Side-chain changes in a nanobody against a CBS domain-containing protein

The target is a CBS domain-containing protein, or possibly one domain of it. Its site spans loops, strands and helices, with a nonpolar patch bordered by acidic residues and a lysine. The binder is a nanobody (VHH) with three binding loops, CDR1, CDR2 and CDR3.

Target sequence: MHSLKVKDYMTLQAVTFNKDMSLTAALDKVMQSVTLGGPVIDENEKVVGYLSEQDLLDELVKASYHCHDTHTVEECMHDDVLSVSPDMSIIELADMMKIGKPKMYPVVDDKEKLVGMITRRDVLRAIGKSLNECFQHPV

Starting nanobody: EVQLVESGGGLVQPGGSLTLSCAASGFTFSIAIMAWYRQAPGKKRELVAIILDTGTTEYMDSVKGRFTISRDNAKNSVYLQMNSLRAEDTAVYYCAAVPGMIVHLSWGQGTLVTVSS

Backbone model:
């Protein structure tokens, strides 16, 4: 249980976006993925922003109401994003996901490259797997 | 509206100490993630220290043992005690918060810390 690390349980297939992507293209990516929001990355896979499902909803409703071309991801994203290390403990991360706090975090390595996403569901899966091992070997 | 107001910056000699303060308003401070970032000239803004509502802290490697982040939920305030200051600690220091459930950071205006003989 002491060795529960973010890198061992993080989601590798979370949706990502690029700054130049249109919001309609971003919607298409979201509709084909398991997550509804995610990090915005540059050509070096460094995190440069975050686009939430709420950001996407708000902007697409505006575009629908006015019948005009959508903006780019860069124009609608959050520029400044809190990320976590792949070496962070799952238990430590669980405290960062409690009520009123984010449900998921980008995972970046020492070079600021995106290596995954960690969600509350991933944390629960890690803990559940550890508990199953404990129950099967109770001594 | 989220507001973060830093104070306590200034000029200090190497080996000296400063305490930075940040007064917060416009969000539920008692449960928010709070942090200090810094930006040296010509460099990217970097995470210095983070503190959770539980009191759990984490620090960048170069400041471990020298800097201490703390919070006072009664005063809606977060602090950074900086000891054994070095020239490389010279930067504008920013109070930061994650005020809601999205990983977006909100910033204060910054307070300048200069470490120079």
């Amino acid at each position: 249980m002491h060795s529960l690390k973010v890198k061992d349980y993080m989601t590798l297939q979370a949706v990502t976006f690029n700054k130049d992507m249109s919001l309609t293209a971003a919607l298409d990516k979201v509709m084909q993925s398991v997550t509804l929001g995610g990090p915005v990355i540059d050509e070096n896979e460094k995190v440069v922003g975050y686009l939430s499902e709420q950001d996407l909803l708000d902007e697409l409703v505006k575009a629908s109401y006015h019948c005009h071309d959508t903006h780019t991801v860069e124009e609608c994203m959050h520029d400044d994003v809190l990320s976590v290390s792949p070496d962070m403990s799952i238990i430590e991360l669980a405290d960062m996901m409690k009520i009123g706090k984010p449900k998921m975090y980008p995972v970046v390595d020492d070079k600021e490259k995106l290596v995954g996403m960690i969600t509350r569901r991933d944390v629960l899966r890690a803990i559940g797997k550890s508990l199953n091992e404990c129950f099967q070997h109770p001594v | 509206e989220v507001q973060l107001v830093e104070s306590g910056g200034g000029l200090v000699q190497p080996g000296g100490s400063l305490t930075l303060s940040c007064a917060a308003s416009g969000f539920t401070f008692s449960i928010a993630i709070m942090a200090w970032y810094r930006q040296a000239p010509g460099k990217k803004r970097e995470l210095v220290a983070i503190i959770l509502d539980t009191g759990t802290t984490e620090y960048m490697d170069s400041v471990k043992g020298r800097f201490t982040i703390s919070r006072d939920n009664a005063k809606n305030s977060v602090y950074l005690q900086m000891n054994s200051l070095r020239a490389e600690d010279t930067a504008v220091y920013y109070c930061a918060a994650v005020p809601g459930m999205i990983v977006h950071l909100s910033w204060g205006q910054g307070t300048l810390v200069t470490v120079s003989s």

Numbering runs sequentially along each chain and follows no antibody scheme. All structures are computed, and each outcome comes from comparing modelled interfaces, with nothing measured. Each candidate is built from and compared with the parent, the best design so far.

1. L105W is predicted to bind far more weakly than the starting design. In CDR3, Leu105 lies against the target's Asp80, Val81 and Leu82 and forms a backbone hydrogen bond with Asp80. The candidate has no reliable placement on the target, so crowding by the larger ring is only a possible explanation. The parent stays.

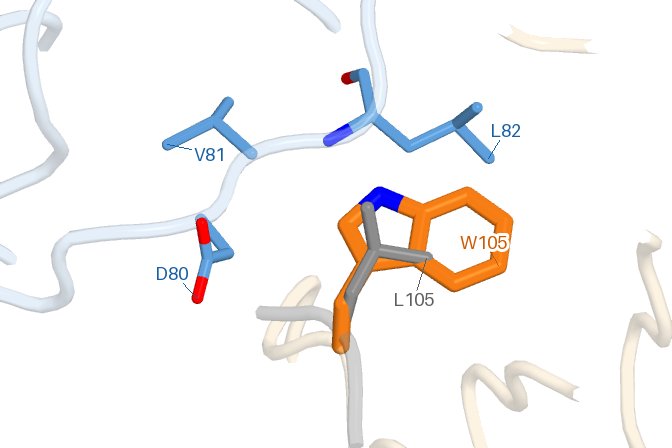
L105W overlaid on the parent's pose, with the old side chain gray, the new one orange, and target Asp80, Val81 and Leu82 blue. Dashes in these pictures mark polar contacts in a single prediction; the text counts only contacts that most of the models share.

2. I50V+L105F is predicted to impair binding severely and is dropped. The parent's Ile50, in CDR2, and Leu105 both touch target Leu82. Shortening one while making the other aromatic may spoil that fit, but no dependable complex is available to show how.

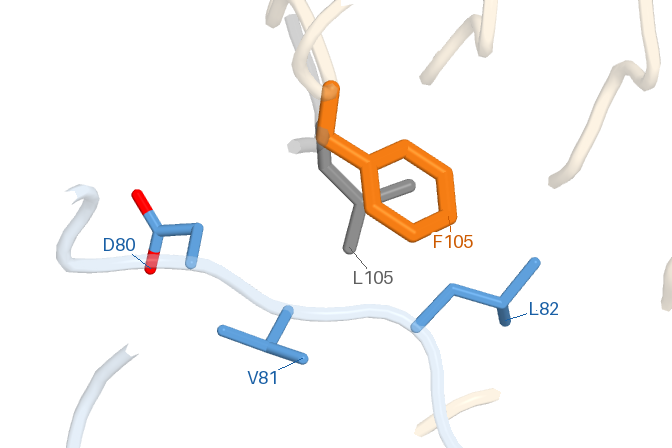
L105F overlaid on the parent's pose beside target Asp80, Val81 and Leu82.

3. T56S+L105I leaves expected affinity about the same, so the parent stands. Ile105 keeps leucine's packing and backbone bond, as suits a nonpolar side chain of equal size. Ser56 gives up a glancing contact with target Asp95, and binder His104 loses its hydrogen bond to target His78, with no evident net cost.

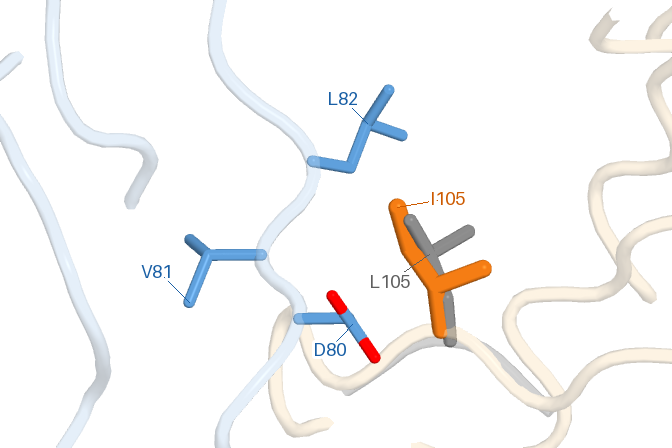
L105I beside target Asp80, Val81 and Leu82.

4. M101D+V103I is expected to reduce affinity sharply and is set aside. Binder Met101 rests on target Gly100 and Lys101, while Val103 nestles among target Tyr50, Val81, Pro102, Tyr105 and Pro106, its backbone bonded to that of Leu82. The candidate's position is uncertain. Either a charge at a packing position or extra bulk in that pocket could be responsible.

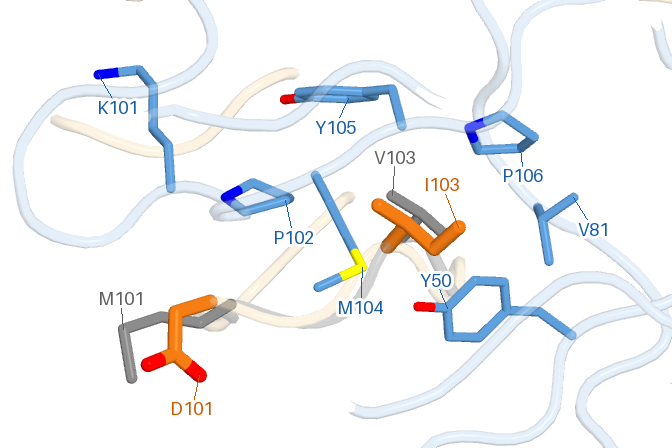
M101D+V103I with target residues including Tyr50, Lys101, Pro102 and Tyr105.

5. I31T+I102Q is predicted to improve binding and becomes the parent. In CDR1, Thr31 retains the backbone hydrogen bond to target Lys101. Gln102 still touches target Ser52 but leaves Tyr50, and binder His104 loses its hydrogen bond to target His78. Both side chains become polar, but these contacts do not explain the gain.

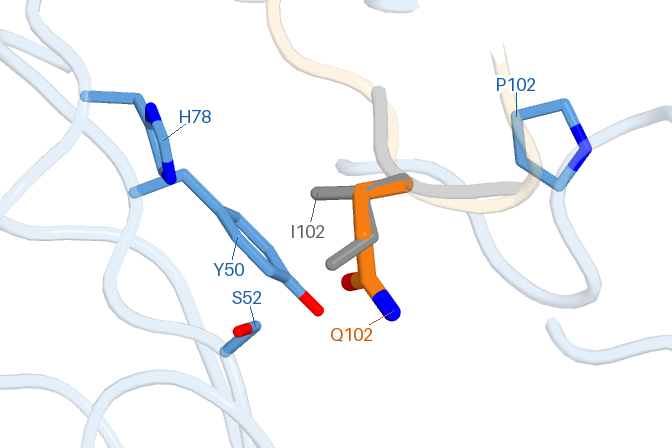
I102Q beside target Tyr50, Ser52, His78 and Pro102.

6. With V103P, the nanobody is predicted to bind more tightly, and the change is kept. Pro103 preserves the backbone bond to target Leu82 and the packing against Tyr50, Pro102, Tyr105 and Pro106, though not Val81. Its ring may brace CDR3 in a suitable shape. Elsewhere, binder Lys44 moves away from the like-charged target Lys46, and Met101 loses touch with target Lys101.

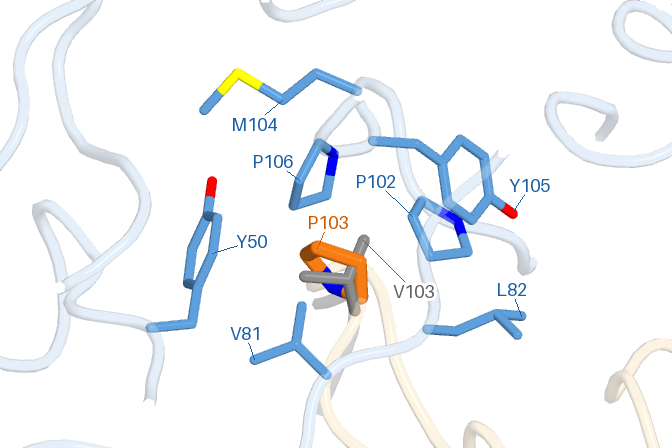
V103P among target residues including Tyr50, Leu82, Pro102, Tyr105 and Pro106.

7. I33Y+P103I brings a large drop in predicted affinity and is discarded. The parent's Ile33, in CDR1, sits against target Leu82, Met96 and Lys101, while Pro103 occupies the tyrosine- and proline-lined pocket. Both replacements are bulkier and may not fit, but no trustworthy arrangement emerges and their effects cannot be separated.

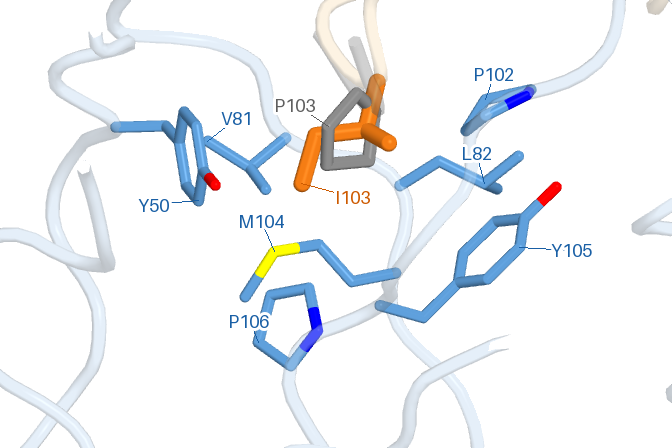
P103I with target residues including Tyr50, Val81, Pro102 and Tyr105.

8. L105W makes little difference to predicted binding on this parent and is not retained. Trp105 keeps the backbone bond to target Asp80 and touches Asp80 and Leu82, but not Val81. Binder Ile33, Ile50 and Val98 all lose contact with Leu82, while Met101 regains target Lys101. The contrast with candidate 1 shows how much a change depends on the surrounding sequence.

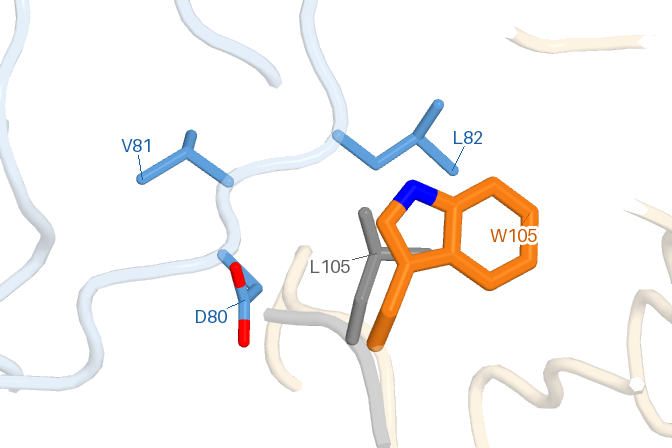
L105W beside target Asp80, Val81 and Leu82.

9. M101L is expected to leave affinity essentially unchanged, and methionine stays. Leu101 reaches target Gly100 and Lys101, whereas the parent's Met101 touches only Gly100. Either nonpolar side chain seems adequate against this loop, and an added contact need not bring a benefit.

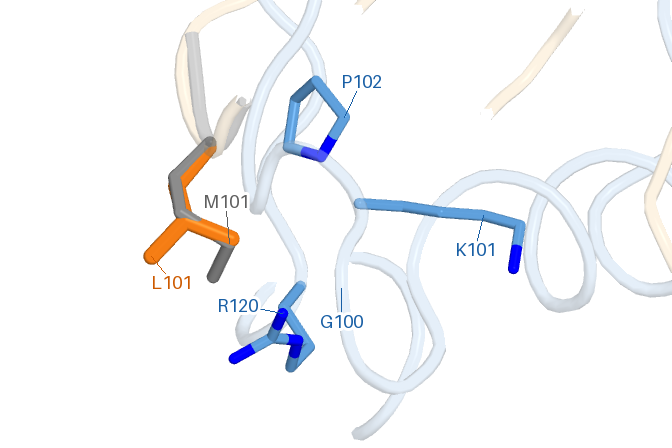
M101L near target Gly100, Lys101, Pro102 and Arg120.

10. D53Y is predicted to weaken binding greatly, so the parent is kept. In CDR2, Asp53 forms a salt bridge with target Lys101, which neutral tyrosine cannot replace. The candidate cannot be placed with confidence. Losing the charge pair is a likely cause, although the ring's bulk may contribute.

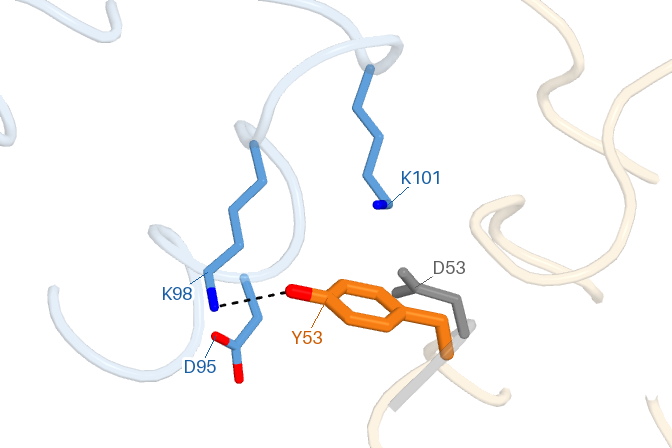
D53Y near target Asp95, Lys98 and Lys101.

11. T54S+L105W is expected to enhance affinity, and both changes carry forward. Thr54 has no lasting target contact, whereas Ser54 hydrogen-bonds to target Asp95, as binder Thr56 now does too. Trp105 repeats the contacts of candidate 8, with the same rearrangement around target Leu82. Since L105W alone is neutral on this parent, the comparison points to T54S, perhaps because the smaller residue lets the CDR2 hydroxyls approach the carboxylate.

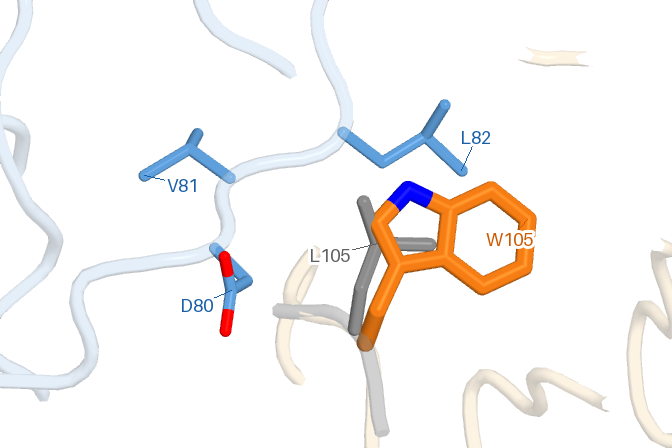
L105W with target Asp80, Val81 and Leu82.

12. L52S+V98T is predicted to bind much more weakly and goes no further. Binder Leu52 lies against target Asp95 and Met96, and Val98 against target Pro102. Serine shortens the first side chain, and threonine makes the second more polar. Lost nonpolar packing is a plausible cause, though the new contacts cannot be established.

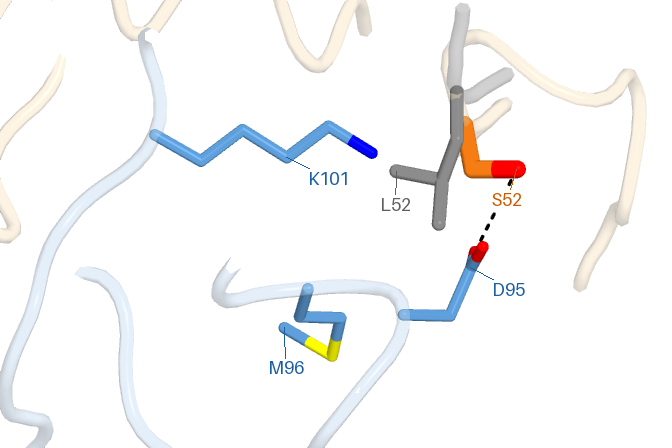
L52S beside target Asp95, Met96 and Lys101.

13. P103I alone is predicted to impair binding heavily, so proline remains. The parent's Pro103 fits among target Tyr50, Pro102, Tyr105 and Pro106, whereas isoleucine yields no convincing complex. Valine occupies this pocket in earlier parents, so size is a likelier problem than branching. Isoleucine here could also account for candidates 4 and 7.

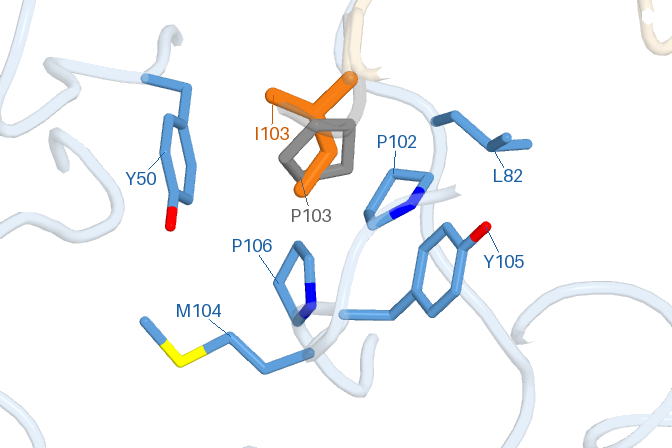
P103I among target residues including Tyr50, Leu82, Pro102 and Tyr105.

14. For I33Y+Q102N, expected affinity falls steeply, and neither change is kept. In this parent, Ile33 touches target Lys101, and Gln102 touches target Tyr50 and Ser52. Tyrosine may be too large or asparagine too short. The modelled complex is too uncertain to say, and neither change is tested alone.

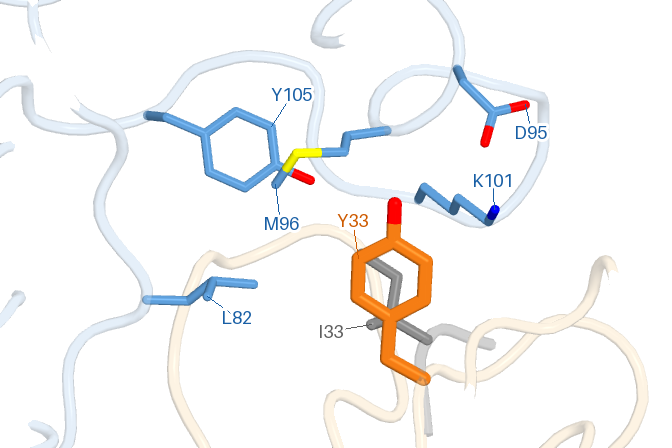
I33Y near target Leu82, Asp95, Met96, Lys101 and Tyr105.

15. Q102I+H104S is predicted to bind more tightly and takes over as parent. The restored Ile102 keeps contact with target Tyr50 and Ser52 and adds His78. Ser104 touches His78 as histidine does, and also hydrogen-bonds to the backbone of target Asp79, which a short hydroxyl side chain can approach closely. Either change, or both, may supply the gain.

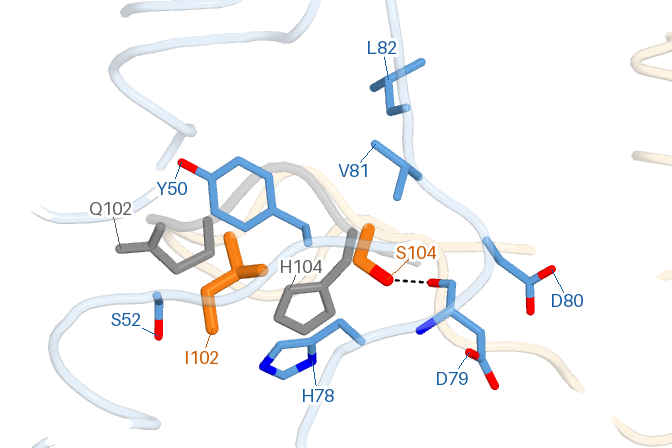
Q102I+H104S with target residues including Tyr50, Ser52, His78 and Asp79.

16. T31V+S54A is expected to reduce affinity and is not adopted. Val31 keeps the backbone bond to target Lys101 while its packing shifts from target Ile99 to Gly100. Ala54 has no hydroxyl, and the hydrogen bonds from binder positions 54 and 56 to target Asp95 disappear. That loss fits candidate 11, though T31V may share the cost.

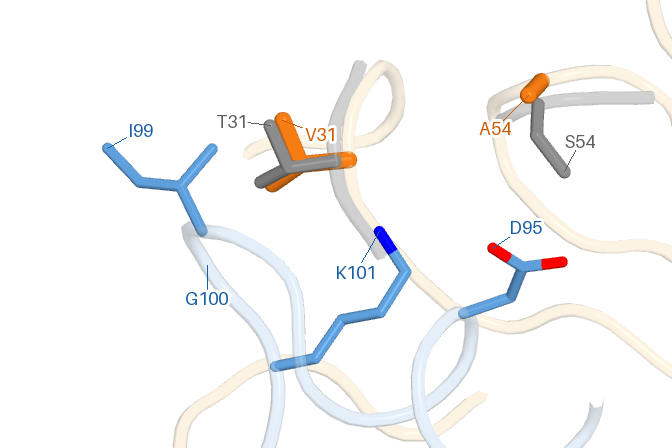
T31V+S54A beside target Asp95, Ile99, Gly100 and Lys101.

17. G100S+P103V is predicted to bind far more weakly, leaving the parent in place. Binder Gly100 only grazes target Gly100, Lys101 and Pro102, while Pro103 meets target Tyr50, Pro102 and Tyr105. No reliable placement results. Valine is workable in earlier parents, though less favored than proline, so serine may add to the loss by disturbing a turn that needs glycine's flexibility.

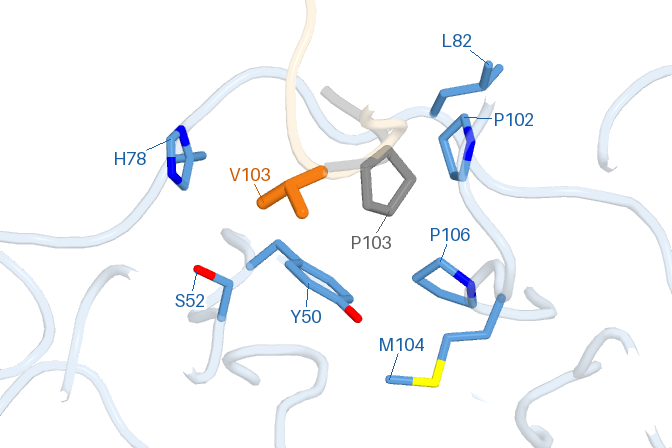
P103V overlaid on the parent's pose near target residues including Tyr50, Leu82, Pro102 and Pro106.

The best design overall is candidate 15, which differs from the start by I31T+T54S+V103P+H104S+L105W. It is predicted to bind far more tightly than the start, and its interface is modelled with confidence.

Final nanobody: EVQLVESGGGLVQPGGSLTLSCAASGFTFSTAIMAWYRQAPGKKRELVAIILDSGTTEYMDSVKGRFTISRDNAKNSVYLQMNSLRAEDTAVYYCAAVPGMIPSWSWGQGTLVTVSS

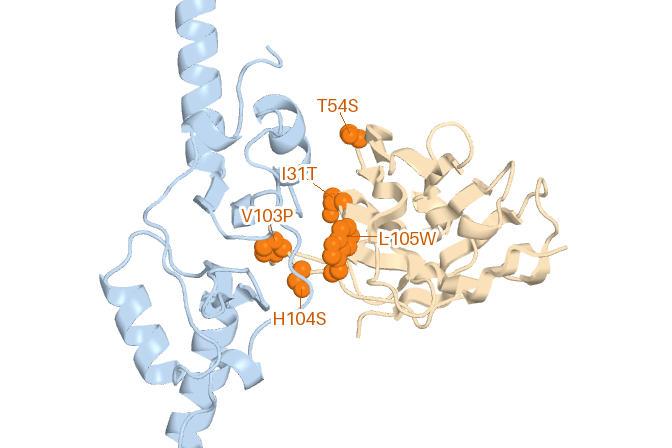
The final complex, with the target pale blue, the binder pale orange and the side chains that differ from the start as orange spheres.

The predictions favor a binder whose CDR3 pairs its backbone with target Asp80 and Leu82 and sets a compact residue, preferably proline, at position 103. Around it, they favor isoleucine at 102 together with serine at 104, and accept methionine or leucine at 101. Position 105 suits a hydrophobic side chain, with tryptophan tolerated only in the later parents. Framework Trp107 adds a hydrogen bond to target Asp80.

In CDR2, the predictions favor an acid at 53 facing target Lys101 and small hydroxyl side chains at 54 and 56 facing target Asp95. CDR1 also holds Lys101, through the backbone of position 31. Nonpolar Ile33, Leu52 and Val98 and flexible Gly100 appear worth keeping in the binder, though that evidence comes only from paired changes. The clearest things to avoid are isoleucine at 103 and tyrosine in place of Asp53, with removal of the hydroxyl at 54 a probable further liability.